# Designing a minibinder against SUMO

The target is a lophotrochozoan small ubiquitin-related modifier (SUMO), a protein that cells attach to other proteins to regulate them.

Target sequence: MSEEHKKDEKKDSEHINLKVSGQDGSVVLFKIKRHTPLRKLMQAYIDRTGAKKEQLRFRFDGSVINEDDTPAGLDMEDGDAIDAFQAQTGGGSN

The binding site is mostly loop and rich in acids, including target D61, D68, D69, D75, E77 and D80. Among them lie target F60, S63 and V64, and a short helical stretch holding G73 and L74.

The binder has 63 residues and meets this site mainly through two helices.

Starting sequence: PRLNLSKPEFDPAKVYLMHLMARMEWARRNGGRPPSEEEARAYRRAHFARFRQAAEAIVRALQ

Predicted starting complex, target first:
């Protein structure tokens, strides 16, 4: 280091471990890069749990997560939790 | 006005502003003393949605 910043060229190979907690108390673990859009995690959660995409919303520390948000943009840290919950109509999120 | 503030290129500015606003507000409520790292983090996380919204508004106004 030192260098640089690496400019790093390189950068963004960092990964973060996140937990997704469902309303039923279940927890699913994911590992993604800090700059990856969270829609990838949301889709993986839906695929694994069978939840309906249109009815599901995700929240971090009181803020609803948008599909284009990233762990870096939400200032997430390793081990942080996301809450998955069911919205009746989907209005008001985003 | 048409910016997608969720895109990664805005990440550093939004995070910086959230950290700055949280430290300033904590200090104002605590006699002007600067918070420790732990105090600042706890405060920032306890008020995350509010600071995120404020940071996004500032980034949008600067564009």
């Amino acid at each position: 280091m030192s260098e640089e910043h690496k400019k790093d060229e390189k950068k963004d190979s960092e990964h973060i471990n996140l937990k997704v907690s469902g309303q039923d108390g279940s927890v699913v673990l994911f590992k993604i890069k800090r700059h990856t859009p969270l829609r990838k995690l949301m889709q993986a959660y839906i695929d694994r749990t069978g939840a309906k995409k249109e009815q599901l919303r995700f929240r971090f520390d009181g803020s609803v997560i948008n599909e284009d948000d990233t762990p870096a943009g939400l200032d997430m840290e390793d081990g942080d939790a996301i809450d998955a919950f069911q919205a009746q109509t989907g209005g008001g999120s985003n | 006005p048409r910016l997608n503030l969720s895109k990664p290129e805005f990440d550093p500015a939004k995070v910086y502003l959230m950290h700055l606003m949280a430290r300033m507000e904590w200090a104002r409520r605590n006699g002007g003393r600067p918070p420790s790292e732990e105090e600042a983090r706890a405060y920032r996380r306890a008020h995350f949605a509010r600071f995120r919204q404020a940071a996004e508004a500032i980034v949008r106004a600067l564009q």

Every structure and outcome here is computed, and none has been measured. Each variant is built from the best design so far, called the parent, and compared with it. Residues belong to the binder unless identified as the target's.

## 1. D11->F + R45->K

D11, in helix 1, hydrogen-bonds to target T70 and the G73 backbone. R45, in helix 2, rests on target F60 and forms salt bridges with target D61 and D80. What happens with an aromatic ring at 11 and a different positive group at 45?

Result: Predicted binding is far weaker, and the model cannot place the binder reliably. Phenylalanine lacks aspartate's hydrogen-bonding group, and lysine may bridge acids less well than arginine. Either could be responsible.

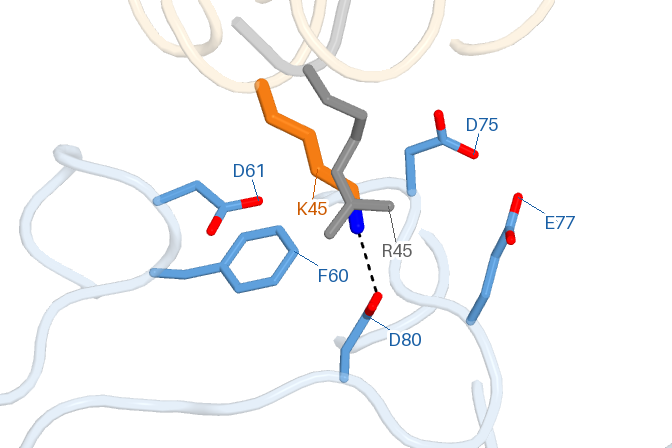
R45->K near target F60, D61 and D80, with the old side chain gray, the new one orange and the target's residues blue. These views use one predicted model apiece and draw its polar contacts as dashes; the text follows the consensus of the predictions, so the two can differ.

## 2. S6->L + R41->V + R45->H

S6, in a loop, touches target D68 and hydrogen-bonds to target D69. R41, in helix 2, pairs with target E77, close to R45 and its acidic partners. Can less polar side chains serve here?

Result: The edits are predicted to be severely damaging, leaving no dependable binding mode. Removing positive charge opposite an acidic patch is a plausible cause, though the lost serine hydroxyl may contribute.

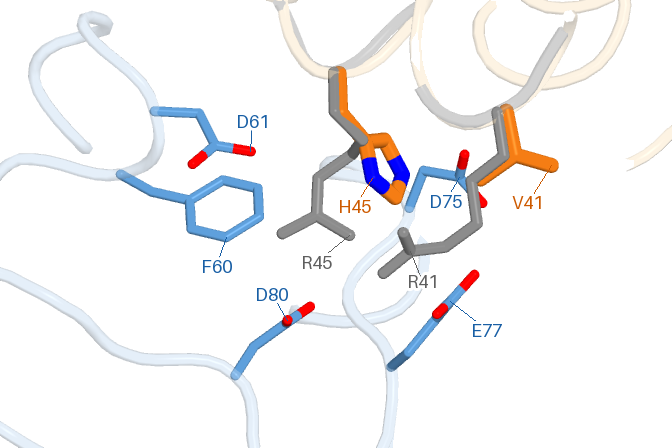
R45->H + R41->V on the parent's pose, near target D61, E77 and D80.

## 3. K14->L + R52->M

K14, in helix 1, has no lasting target contact. R52, in helix 2, hydrogen-bonds to target S63 and the V64 backbone, pairs with target D69 and lies against target L74. How do hydrophobic replacements fare?

Result: Computed binding goes down sharply, and the docking becomes uncertain. Methionine could preserve the packing but not the polar bonds, which makes R52->M the likelier cause, although it is not tested alone.

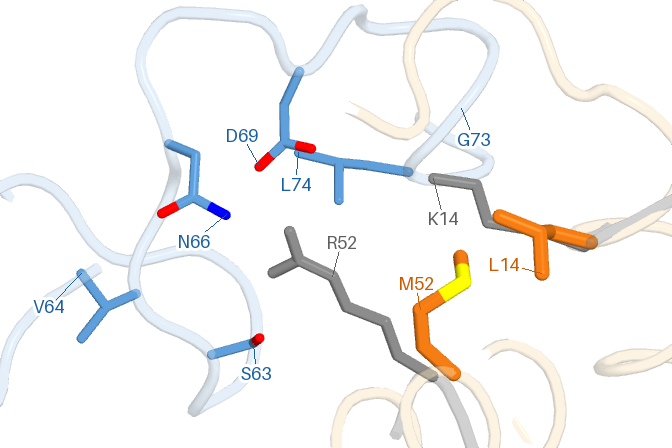
R52->M + K14->L on the parent's pose, near target S63, V64, D69 and L74.

## 4. P8->E

P8, near the start of helix 1, only grazes target T70. What does a glutamate do at this edge?

Result: The edit is predicted to improve binding, and the variant becomes the parent. E8 makes no persistent contact itself. Nearby, K7 and K14 gain hydrogen bonds to the backbone of target D68 and G73, respectively. S6 loses its contact with target D68 and its bond to D69, and D11 its bond to target T70. Removing the rigid proline may let this end of the helix settle differently.

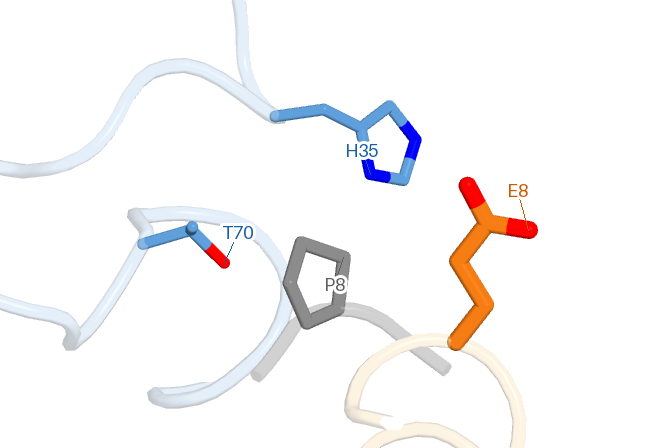
P8->E near target H35 and T70.

## 5. R41->H + R45->N

In this parent, R41 pairs with target E77, while R45 reaches target D61, E77 and D80. Can polar, largely neutral residues stand in for them?

Result: By the model, the variant is much less likely to bind, and no clear pose emerges. Both replacements can form hydrogen bonds, but probably lack the reach and charge these acids call for.

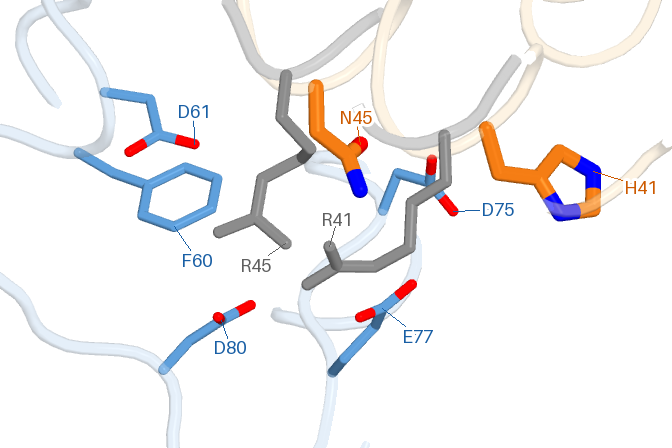
R45->N + R41->H on the parent's pose, near target D61, E77 and D80.

## 6. Q53->S

Q53 follows R52 in helix 2 and has no regular contact with the target. Does shortening it matter?

Result: The edit is predicted to be tolerated, with essentially no change, so the parent stays. S53 also stays clear of the target, which probably explains the indifference.

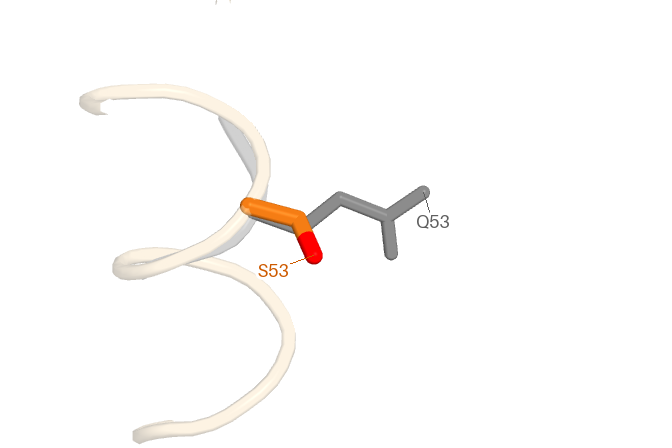
Q53->S, with no target residue close enough to draw.

## 7. K7->Y + V15->H + R52->H

In helix 1, K7 bonds to the backbone of target D68, and V15 sits against target G73 and D75. R52 ties together target S63, V64, D69 and L74. What follows from putting rings at all three positions?

Result: Predicted binding is much weaker, with no trustworthy placement. Histidine probably cannot span R52's partners, but lost charge at 7 or crowding at 15 could also matter.

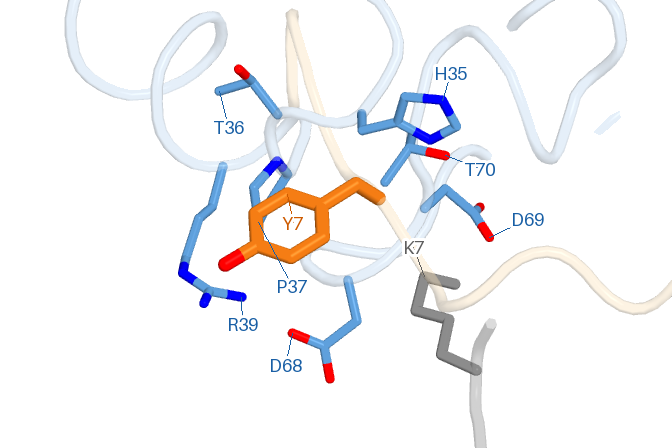
K7->Y on the parent's pose, near target H35, D68, D69 and T70.

## 8. R45->L

R45 combines packing on target F60 with salt bridges to target D61, E77 and D80. What does a purely hydrophobic side chain do in its place?

Result: This single edit is predicted to impair binding severely, and the pose is no longer well defined. That establishes the importance of R45 in the model. Leucine might suit target F60, but it offers the surrounding acids nothing.

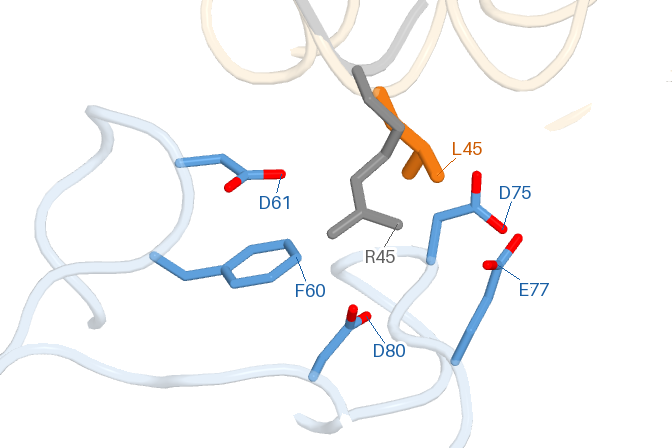
R45->L on the parent's pose, near target F60, D61, E77 and D80.

## 9. D11->T + H19->N + R44->H

D11 now simply rests on target G73. H19, in helix 1, hydrogen-bonds to target D75, and R44, in helix 2, forms a salt bridge with the same acid. How does another set of polar residues compare?

Result: Computed binding drops steeply, and the model settles on no convincing complex. Changing both polar partners of target D75 may leave it poorly matched, though the edits cannot be separated.

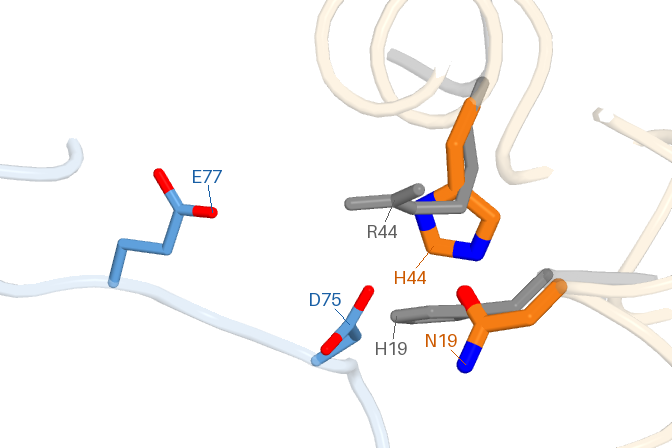
R44->H + H19->N on the parent's pose, near target D75 and E77.

## 10. R45->Y

R45 lies between target F60 and the target's acids. Tyrosine offers a ring for the former and a hydroxyl for the latter. How does it compare?

Result: The edit is predicted to be highly damaging, with no reliable pose. Together with leucine, this suggests that the position needs positive charge and flexible reach.

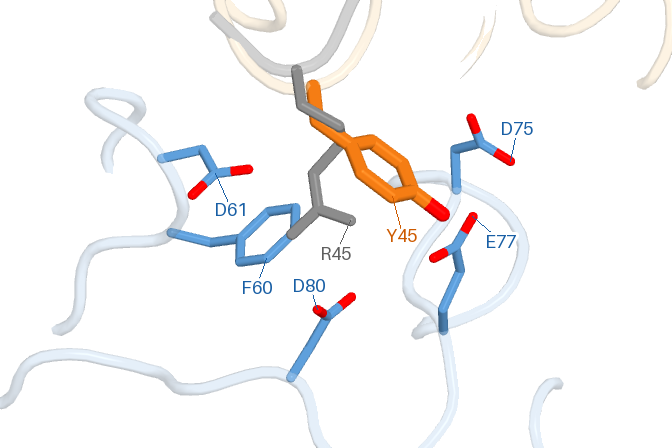
R45->Y on the parent's pose, near target F60, D61, E77 and D80.

## 11. H19->R + R45->Y + A49->R

H19 bonds to target D75, R45 bridges the acids around target F60, and A49, in helix 2, brushes target D61, G62 and S63. What happens when arginine leaves 45 and appears at 19 and 49?

Result: The variant is far less likely to bind, by the model, and its placement is unresolved. R45->Y alone does as much, so this says little about the new arginines except that they do not compensate.

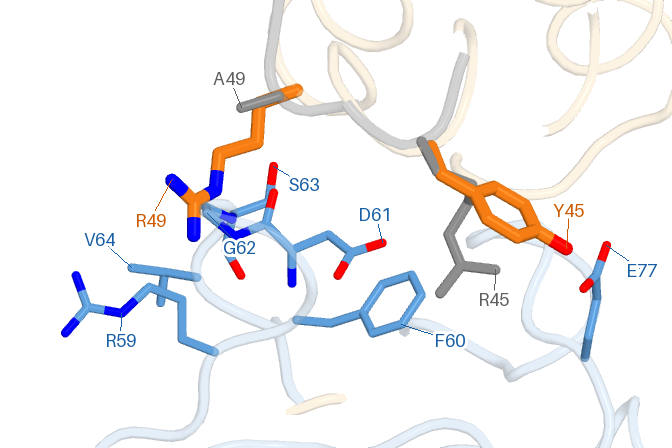
R45->Y + A49->R on the parent's pose, near target F60, D61, G62 and S63.

## 12. A49->Y

A49 makes only light contact with the target loop from D61 to S63. What does a large aromatic residue do there?

Result: Predicted binding is far weaker, and the binder finds no assured position. The likely reason is crowding: alanine may be useful because it lets helix 2 approach the loop closely.

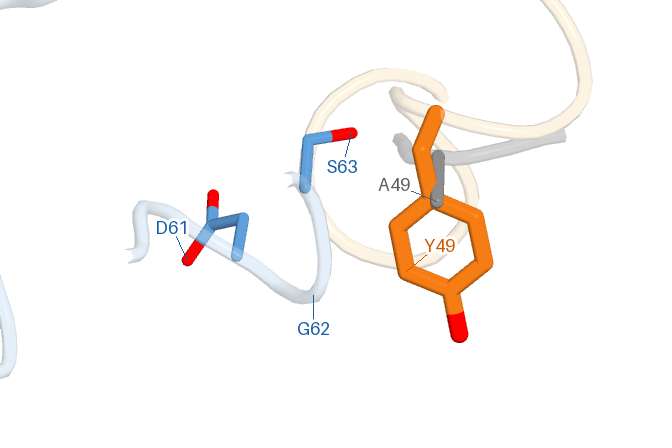
A49->Y on the parent's pose, near target D61, G62 and S63.

## 13. F48->K + A49->N + R52->N

F48, in helix 2, nestles among target F60, D61, S63 and L74. A49 skims the same loop, and R52 reaches target V64 and D69. How does this face behave with lysine and asparagines?

Result: The edits are predicted to impair binding, although a pose remains. K48 touches target F60 and D61, pairs with target D75 and bonds to the backbone of target L74 and D75. N49 just grazes target D61, and N52 has no lasting contact. K7 trades its backbone bond for a salt bridge with target D69, D11 comes close to that like charge, and R45 loses its bridge to target D61. The new bonds apparently do not repay what is lost.

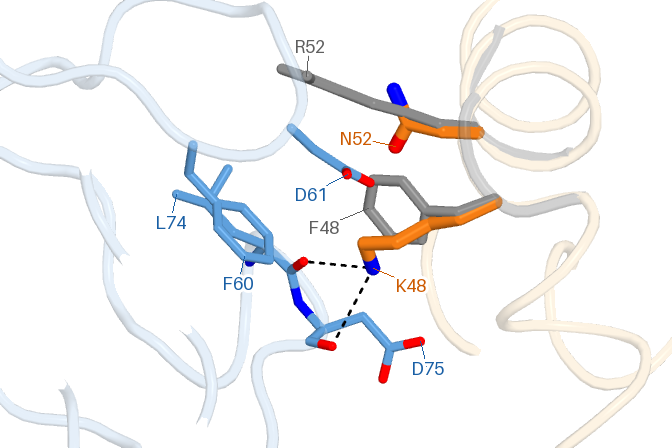
F48->K + R52->N near target F60, D61, L74 and D75, with the parent laid onto the variant's pose.

## 14. E8->I + A13->L + H19->R

E8 and A13, in helix 1, have no sustained target contacts, while H19 hydrogen-bonds to target D75. What comes of two hydrophobic edits and an arginine?

Result: Computed binding goes up, and all three edits enter the new parent. R19 forms a salt bridge with target D75, I8 and L13 stay off the target, and K7 loses its bond to target D68. The added charge pair is the most direct explanation, but the other edits may help indirectly.

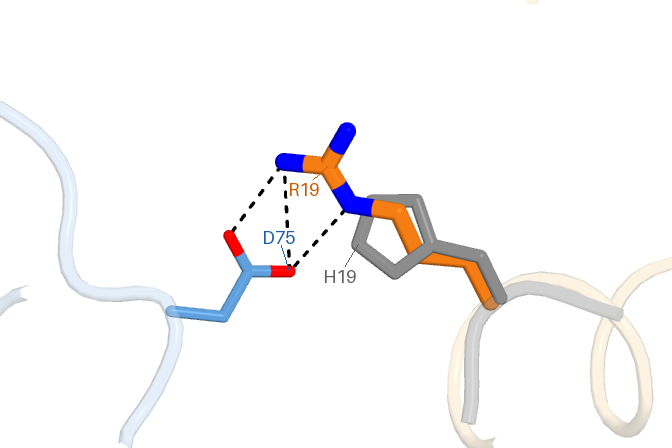
H19->R beside target D75.

## 15. R41->N + A49->M

In this parent, R41 only brushes target E77, and A49 rests on target S63. What is the effect of shortening one and lengthening the other?

Result: The pair is predicted to be very damaging, and no firm pose is found. Methionine may crowd the loop, as tyrosine seems to, though the lost charge at 41 could share the blame.

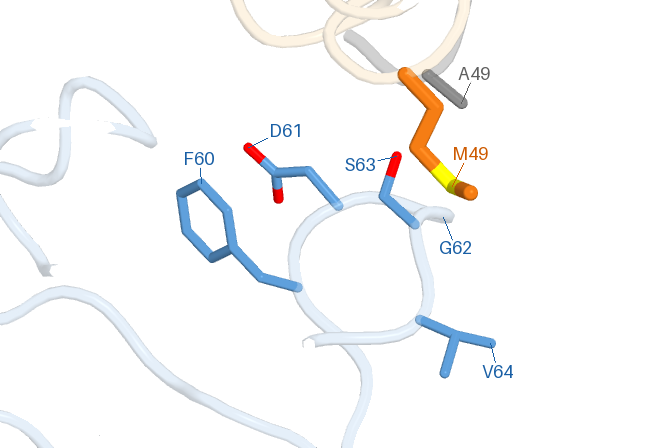
A49->M on the parent's pose, near target D61, G62 and S63.

## 16. P12->E + Q53->S

Neither P12, in helix 1, nor Q53, in helix 2, keeps contact with the target. What does changing both do?

Result: The combination is predicted to be advantageous and becomes the parent. Neither new residue engages the target, but K7 regains its bond to the backbone of target D68, and K14 now packs against target G73. Q53->S makes no difference in an earlier parent, so removing the proline may be what counts, perhaps by regularizing helix 1.

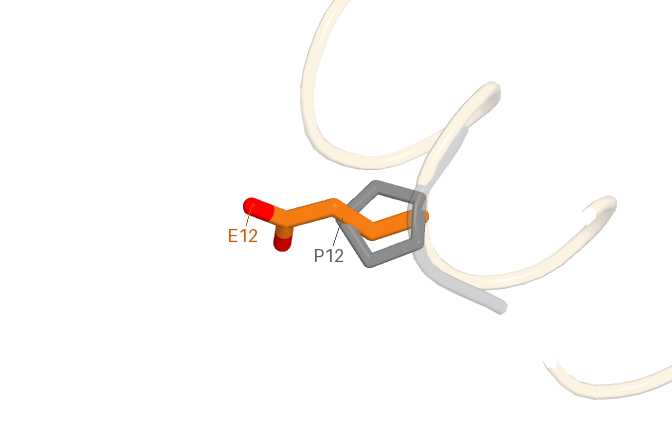
P12->E, with no target residue close enough to draw.

## 17. V15->I

V15 lies against target G73 and D75. What difference does one more carbon make?

Result: Predicted binding is weaker. I15 touches the same residues, but K14 no longer packs against target G73. E56 also stops sitting near the like charge of target D69, which ought to help, so the contacts explain the outcome only partly. The extra bulk may nudge helix 1 away.

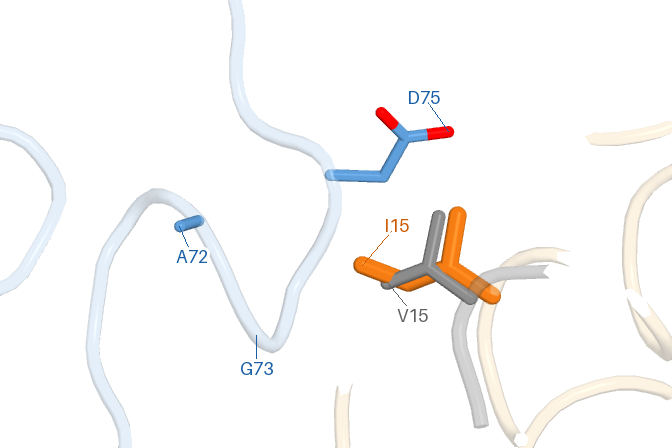
V15->I near target A72, G73 and D75.

## 18. F48->K

F48 still fits among target F60, D61, S63 and L74. How does lysine fare here as the only edit?

Result: Computed binding falls dramatically, with no credible pose. Both lysine variants fare worse than their parents, suggesting that this spot prefers hydrophobic packing despite the acids nearby. Variant 13 may keep a pose because of its other edits or its different parent.

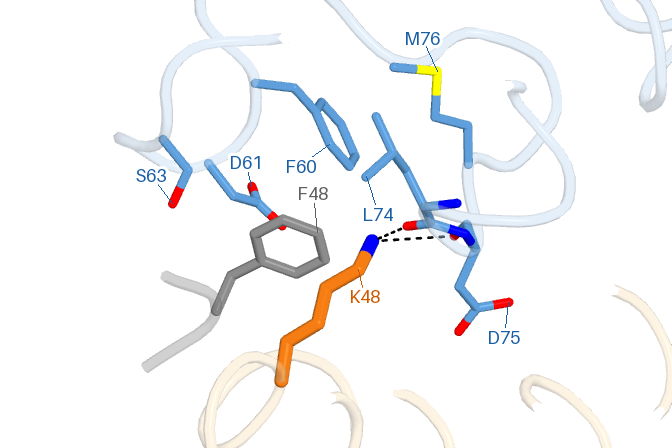
F48->K on the parent's pose, near target F60, D61, S63 and L74.

## What this target wants

The best design is variant 16, which differs from the start by P8->I + P12->E + A13->L + H19->R + Q53->S. Its predicted binding is far stronger than the starting design's, and its interface is modelled with confidence.

Final sequence: PRLNLSKIEFDELKVYLMRLMARMEWARRNGGRPPSEEEARAYRRAHFARFRSAAEAIVRALQ

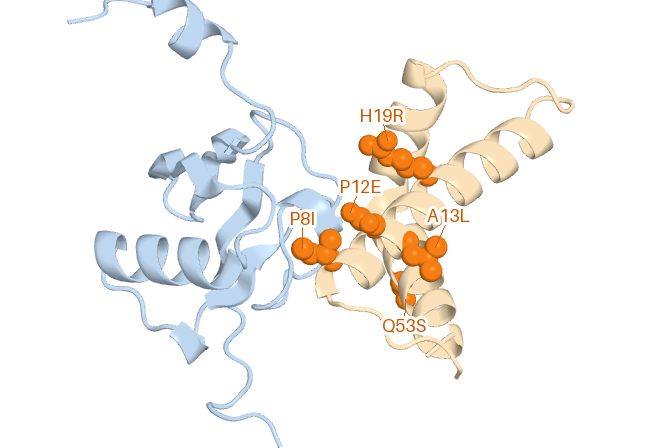
The final complex, with the target pale blue, the binder pale orange and the side chains that differ from the start as orange spheres.

The predictions favor a hydrophobic center surrounded by long, positive side chains. Single edits give the clearest support to F48, against target F60 and L74, and to R45, bridging target D61 and D80. R52 reaching target S63, V64 and D69, R41 facing target E77, and R19 and R44 flanking target D75 fit the same pattern, though they are only ever changed alongside other residues.

Close approaches appear to need small side chains: alanine at 49 against target S63, and valine at 15 against target G73. Helix 1 fares better in the variants that remove its prolines at 8 and 12, with K7 and K14 bonding to the target's backbone.

The predictions argue against stripping positive charge opposite the target's acids, putting lysine at 48, or adding bulk at 15 or 49.